Varying a nanobody against a bacterial iron chaperone

The target is an iron chaperone from the Terrabacteria group, possibly just one domain of it: MAFYSEFLDQLDNQEHRMVLEKVLDWVSETYPQLGGKIAWKQPMFTDHGTFIIGFSVAKNNFAFTPESVTISKFETQIEKTGYTHTPNIVRVPFDAKIDYELIGKMIEFNIEDKKDYSNFFRK

The starting nanobody, numbered sequentially like the target, is: EVKLVESGGGLVQPGGSLRLSCAASGSISDFFIIGWYRQTPGKQRDLVADIYFDGSINYGDSVKGRFTISRDNTKNTVYLQMNSLKPEDTAVYYCYGVDSGLTDYWGQGTQVTVSS

Here is the predicted structure of the unmutated complex.
């Protein structure tokens, strides 16, 4: 049973649940080295005890945070998708095309950038 | 509905100090991240300082060693102590928070002007 199964159960809209489940499954399958836990009611993927990416859900979008440094690094690519973003949050409408390549690049950047890092969040 | 309200901005001479406050209408202990950004005209908002739910603190490179962020959960307030102010610190300072559902909130901003 995936560590995020109860998180997904909070979604009433079945189509939205299927979209988000597919994203979370994709992350777990593509990066099997990542650990997972629920913290602050969010599914969080970790590496060596450090935070890599976290997810949440709202009525018409899901959101993720890869930390602000990573959003800043990929800002131009995020803007090309049409997703909205703030300094810490990327919001993906449930009816939008999911850019797995971009999400993957953010995850891969965090894995490499934090490989020798000992704190949960960047300082 | 959470609201963030900044106060404490103003005009100060180079080398001076100011203390900004951000009062939250909801509990700041529910915030995943809370802190400060600043913006000069025609530029993007830049991180000044933030505090994560685990107590981790980050500072922008240009303010490290001069600014100190702190929080008082009993007053639902986040503070930014700004020392050794420089003309380049002139900006609108925004309180910024992200709650546990990854919803973010911006205050209305408070002007800080460091006159050369």
């Amino acid at each position: 049973m995936a560590f995020y199964s109860e998180f997904l159960d909070q979604l009433d809209n079945q189509e939205h649940r299927m979209v988000l489940e597919k994203v979370l499954d994709w992350v777990s399958e593509t990066y099997p080295q990542l650990g997972g836990k629920i913290a602050w009611k969010q599914p969080m993927f970790t590496d060596h005890g450090t935070f890599i990416i976290g997810f949440s859900v709202a009525k018409n979008n899901f959101a993720f945070t890869p930390e602000s440094v990573t959003i800043s690094k990929f800002e131009t690519q995020i803007e090309k998708t049409g997703y909205t973003h703030t300094p810490n949050i990327v919001r993906v409408p449930f009816d939008a095309k999911i850019d797995y390549e971009l999400i993957g690049k953010m995850i891969e950047f965090n894995i490499e950038d934090k490989k020798d890092y000992s704190n949960f969040f960047r300082k | 509905e959470v609201k963030l309200v900044e106060s404490g901005g103003g005009l100060v001479q180079p080398g001076g100090s100011l203390r900004l406050s951000c009062a939250a209408s909801g509990s700041i202990s529910d915030f995943f991240i809370i802190g400060w950004y600043r913006q000069t005209p025609g530029k993007q908002r830049d991180l000044v300082a933030d505090i994560y739910f685990d107590g981790s603190i980050n500072y922008g490179d240009s303010v490290k060693g001069r600014f100190t962020i702190s929080r008082d959960n009993t007053k639902n307030t986040v503070y930014l102590q700004m020392n050794s102010l420089k003309p380049e610190d002139t900006a609108v300072y925004y309180c910024y928070g992200v709650d546990s559902g990854l919803t973010d909130y911006w205050g209305q901003g408070t002007q800080v002007t460091v006159s050369s």

All structures and outcomes here are computed predictions, and none has been checked by experiment.

The first mutant combines N58R in CDR2 with G101S in CDR3, and it ranks far better than the starting design. The binder's N58 hydrogen-bonds to the backbone of the target's last two residues, R122 and K123. The longer arginine still lies against K123 but bonds to target S68 instead. Binder S101 keeps glycine's backbone bond to target S56, and binder Y96 switches its hydrogen bond from target T86 to N88. Either substitution could be responsible, and both are carried forward in the template, the best design so far.

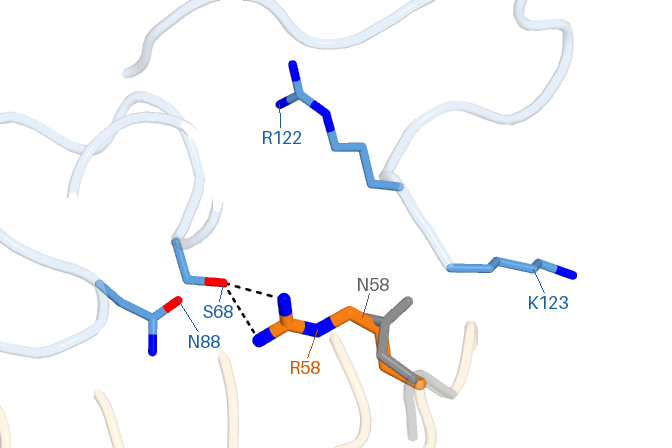
N58R near target S68, R122 and K123, with the old side chain in gray, the new one in orange and target residues in blue. Only one of the repeated predictions is pictured each time, with dashes for its possible hydrogen bonds; the text goes by what most predictions agree on, which may be fewer bonds.

With Y52W and R58Q, both in CDR2, predicted affinity decreases sharply. Tryptophan keeps tyrosine's contact with target F121 and adds one with E67. Glutamine, shorter than arginine and uncharged, only grazes target S68, R122 and K123. The extra aromatic surface apparently cannot make up for the lost grip beside it.

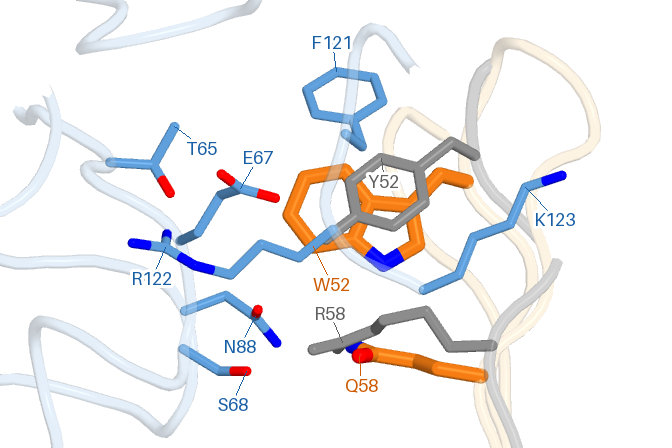
Y52W and R58Q near target E67, S68, F121 and K123.

Y96L with D104E, at the two ends of CDR3, gives a much poorer predicted binder. Tyrosine rests its ring on target P87 and hydrogen-bonds to N88, whereas leucine, with neither ring nor hydroxyl, just brushes N88. Glutamate keeps aspartate's bond to target T86 but loses the salt bridge with R91. Conserving a charge does not guarantee conserving its pairing.

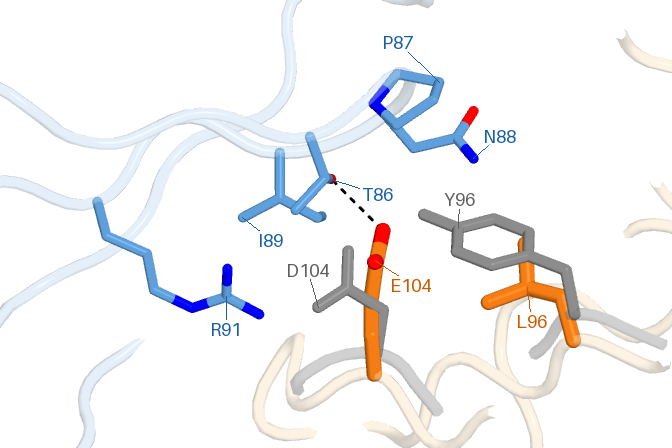
D104E and Y96L beside target T86, P87, N88 and R91.

F31W in CDR1 and S100T in CDR3 leave the ranking about the same, so the template stays. Binder F31 bonds to target W40 through its backbone, and tryptophan makes only glancing contact there. Threonine stays against W40, gives up serine's contact with target K41 and gains a backbone bond to Q42. These small exchanges may cancel out.

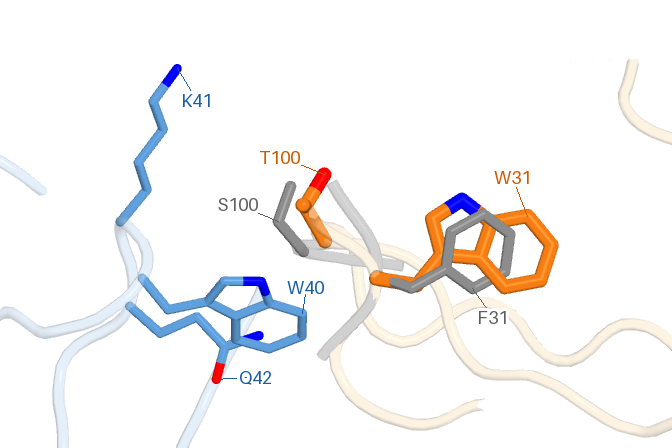
S100T and F31W with target W40, K41 and Q42.

Next come D30N in CDR1 and the reversion R58N, and the modelled interface deteriorates greatly. Binder residue 30 loses its backbone bond to target W40. Asparagine at 58 returns to the backbone of target R122 and K123, leaving S68 behind. Since S101 is still present, this suggests that arginine mattered in the first mutant, though D30N clouds the comparison.

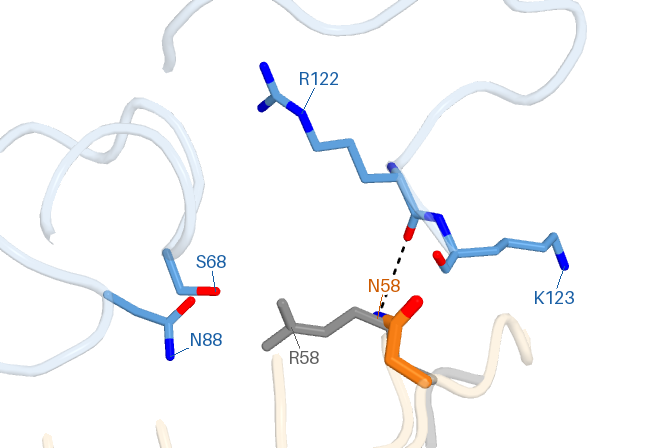
R58N among target S68, N88, R122 and K123.

Pairing F53I in CDR2 with L102F in CDR3 increases predicted affinity. The binder's L102 lies across target Q42, F55, S56, A63, F64, T65 and I89, a patch of strand residues suited to a bulky hydrophobic group. Phenylalanine covers all of these, reaches G54 too, and makes a backbone bond to R91. Isoleucine at 53 keeps target W40 but lets go of M44 and F121, while binder D54 comes to rest on W40. Fuller coverage of the strands is one possible explanation, but the two effects cannot be separated. This mutant becomes the template.

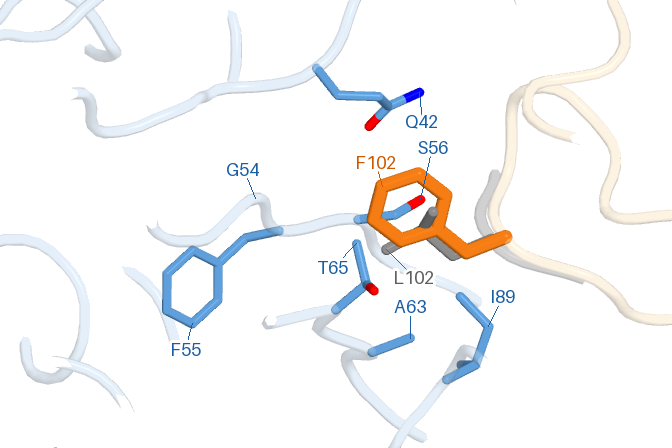
L102F against target Q42, G54, F55, S56, A63, T65 and I89.

The mutant with I33L in CDR1 and Y96P ranks worse. Leucine sits against target N88 as isoleucine does. Proline, however, makes no consistent contact, giving up tyrosine's hold on target P87 and N88, and binder D104 loses its salt bridge with target R91. Proline also constrains the backbone, which may disturb the base of CDR3.

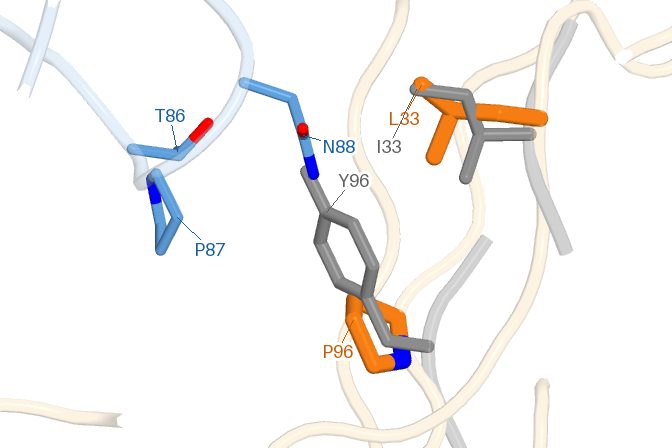
Y96P and I33L near target T86, P87 and N88.

F32L in CDR1 together with V98I in CDR3 is expected to hurt badly. The binder's F32 nestles among target M44, T65 and F121, where methionine and an aromatic ring make good partners for phenylalanine. Leucine leaves all three for target W40. Isoleucine at 98 adds target N88 to valine's contact with I89, but binder Y96 comes off P87. Hydrophobicity alone seems insufficient at 32.

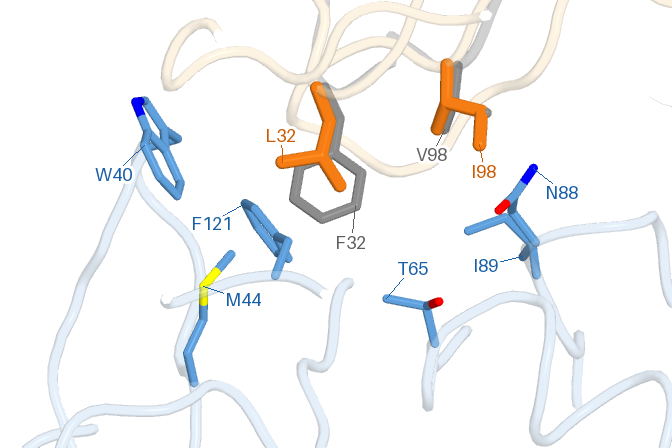
F32L and V98I with target W40, M44, T65, N88, I89 and F121.

Combining F32S with Y96L makes for a far poorer predicted binder. Two rings disappear, one from target M44, T65 and F121 and the other from P87 and N88. The complex cannot be modelled with confidence, so the new contacts are unknown, but a small serine is unlikely to replace so much nonpolar surface.

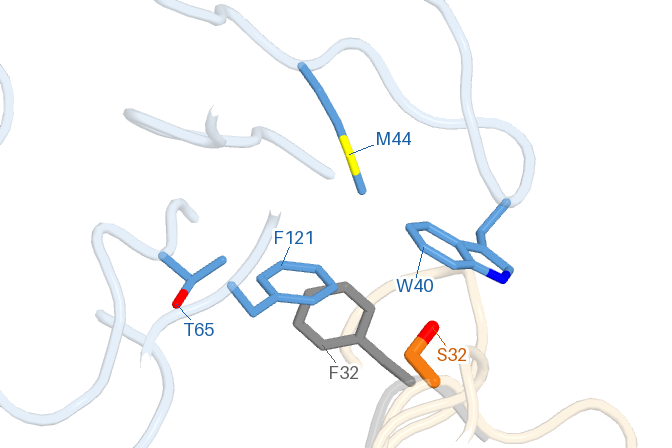
F32S in the region of target W40, M44, T65 and F121.

Predicted affinity decreases with Y52N and D54E in CDR2. In the template, both positions press on target F121, and 54 also touches W40. The replacements hydrogen-bond to the target's backbone instead, N52 at R122 and E54 at F120 and F121. Binder F32 also loses target T65, and binder F102 loses A63. New hydrogen bonds must compete with water, and here they seem a poor trade for packing.

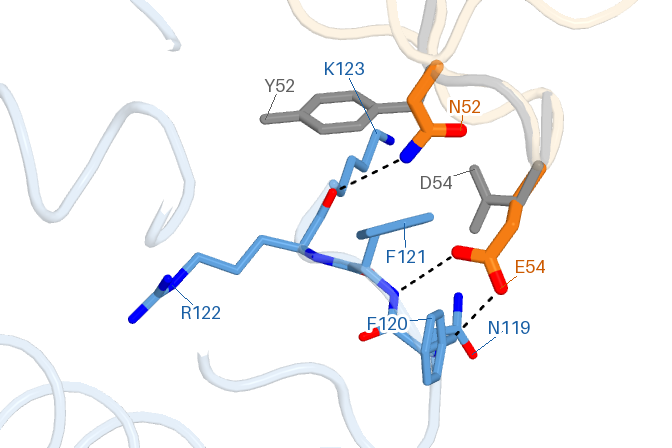
D54E and Y52N near target F120, F121 and R122, with the old binder laid onto the new pose.

Y52L with R58D ranks far worse. Leucine still contacts target F121, and aspartate still contacts K123, but the bond to S68 is gone. An acid beside a lysine might look attractive, yet no salt bridge forms. Arginine's reach may matter more, although the missing ring at 52 could contribute.

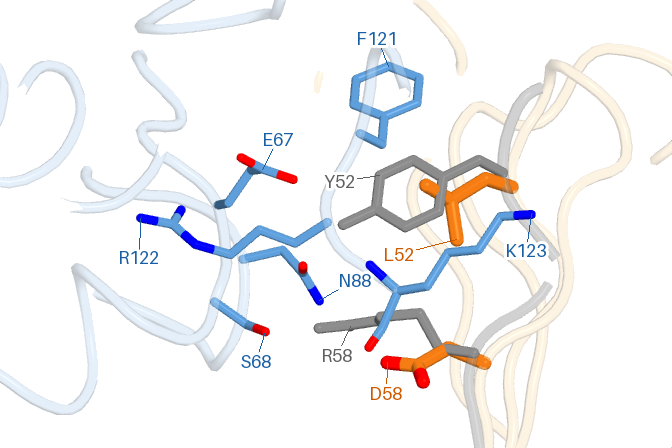
R58D and Y52L near target S68, F121 and K123.

When F32Y is joined by S56L in the binder's CDR2, the modelled interface deteriorates. Tyrosine keeps target T65 and F121 but loses M44, perhaps because its hydroxyl fits poorly in nonpolar surroundings. Leucine turns serine's faint contacts with target F121 and K123 into proper packing, without rescuing the mutant.

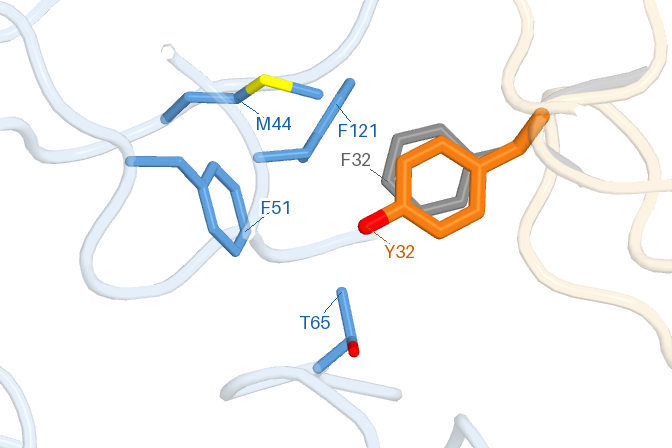
F32Y with target M44, F51, T65 and F121.

R58Y and D104L together bring a steep fall in predicted affinity. The template uses these charged residues to hydrogen-bond to target S68 and T86, and D104 also pairs with target R91. Leucine can neither accept a hydrogen bond with its side chain nor form a salt bridge. No reliable binding arrangement emerges, so what the new residues touch is uncertain.

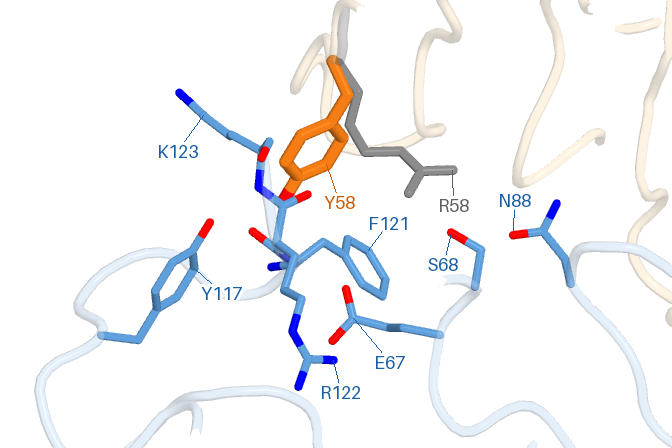
R58Y near target S68, R122 and K123, with the variant laid onto the template's pose.

The F32I and Y52V mutant ranks much worse. Like leucine before it, isoleucine at 32 abandons target M44, T65 and F121 for W40. Valine keeps a contact with target F121, though it offers much less surface than tyrosine. Small branched side chains appear to be poor stand-ins for this pair of rings.

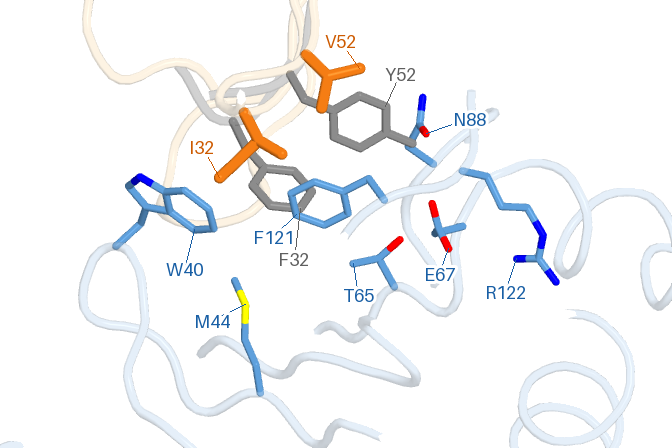
F32I and Y52V near target W40, M44, T65 and F121.

F32Y, this time with I57T in CDR2, is expected to hurt. Binder position 57 hardly reaches target K123 with either residue, while tyrosine at 32 again loses target M44. Binder Y52 gains a bond to target E67, but binder I33 and Y96 lose their contacts with N88. Two setbacks with different partners point toward F32Y as the likely cause.

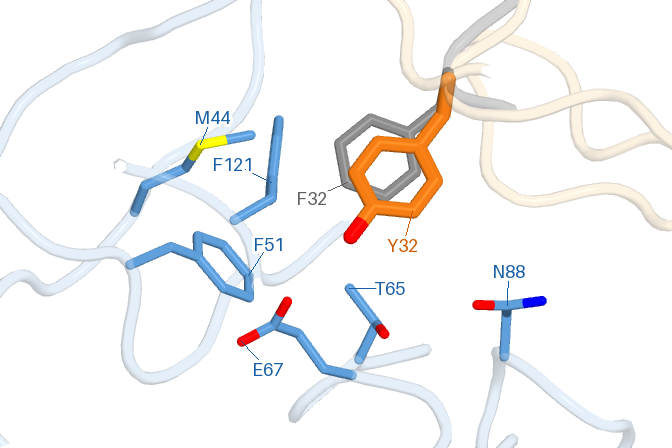
F32Y among target M44, T65, N88 and F121.

With D54E and R58N, the modelled interface deteriorates markedly. Glutamate lies on target W40 and F121 just as aspartate does. Asparagine bonds to the backbone of target K123 but not to S68. With so little changing at 54, the loss of arginine is the likelier explanation.

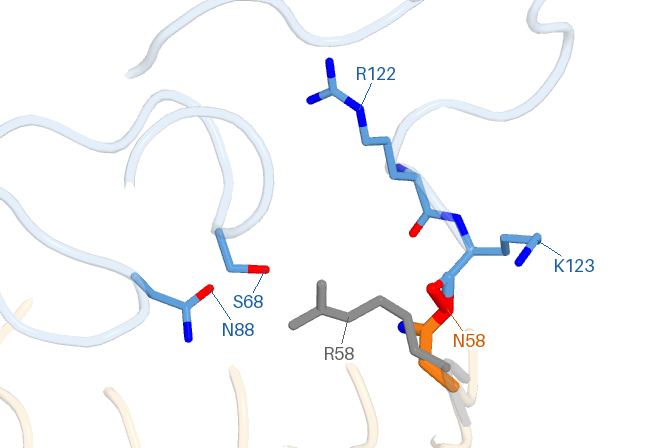
R58N beside target S68, R122 and K123.

R58Y paired with F102A is a far poorer predicted binder. Arginine's link to target S68 is removed along with the ring that spans the target's strands, and alanine's single methyl could cover little of that patch. The model finds no convincing placement for this mutant, so the damage cannot be divided between the substitutions.

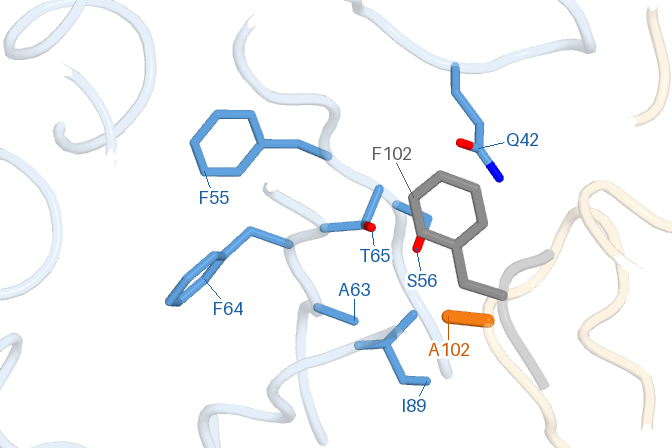
F102A by target Q42, F55, S56, A63, T65 and I89.

S101T with the reversion F102L leaves predicted affinity essentially unchanged, and the template is kept. Threonine preserves the backbone bond to target S56. Leucine retains the backbone bond to target R91 and all of phenylalanine's packing partners except G54. It thus seems nearly as good at 102, at least beside threonine, which cautions against crediting the earlier gain to L102F alone.

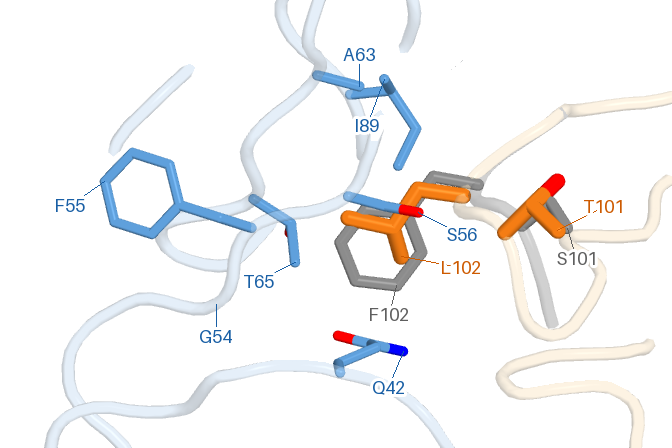
F102L and S101T against target Q42, G54, S56, T65 and I89.

The best design overall carries F53I, N58R, G101S and L102F. It ranks far better than the start, and its interface is predicted with confidence: EVKLVESGGGLVQPGGSLRLSCAASGSISDFFIIGWYRQTPGKQRDLVADIYIDGSIRYGDSVKGRFTISRDNTKNTVYLQMNSLKPEDTAVYYCYGVDSSFTDYWGQGTQVTVSS

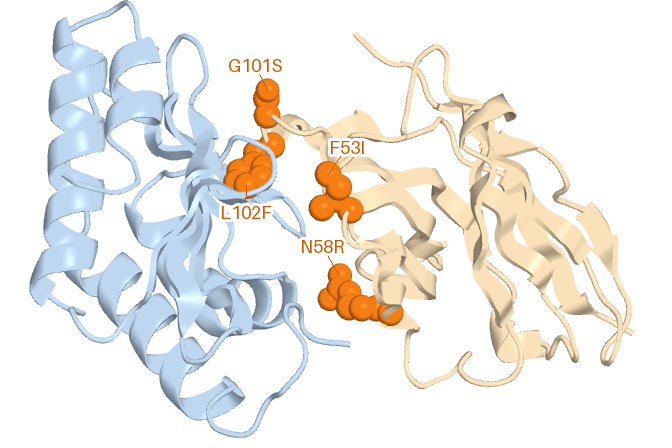
The whole final complex, with the target in pale blue, the binder in pale orange and side chains that differ from the start as orange spheres.

For this target, the predictions favor hydrophobic packing flanked by well-placed polar groups, with the caveat that every substitution was assessed as half of a pair. Binder position 102 wants a large hydrophobic side chain, phenylalanine or leucine, over the strand patch that includes target F55, A63 and I89. Position 32 favors phenylalanine against target M44, T65 and F121, since even tyrosine ranks worse. Tyrosine is preferred at 52, against target F121, and at 96, where it combines packing on P87 with a hydrogen bond to N88.

Among the binder's polar residues, the models favor arginine at 58, reaching target S68, and aspartate at 104, engaging target T86 and R91. Every mutant that gives up R58 ranks far worse. Positions 100 and 101 bond through their backbones and appear to tolerate serine or threonine, while isoleucine suffices at 53. The changes to avoid, on these predictions, are shrinking the rings at 32, 52 and 96, cutting 102 down to alanine, and replacing the charged residues at 58 and 104, even with close chemical relatives.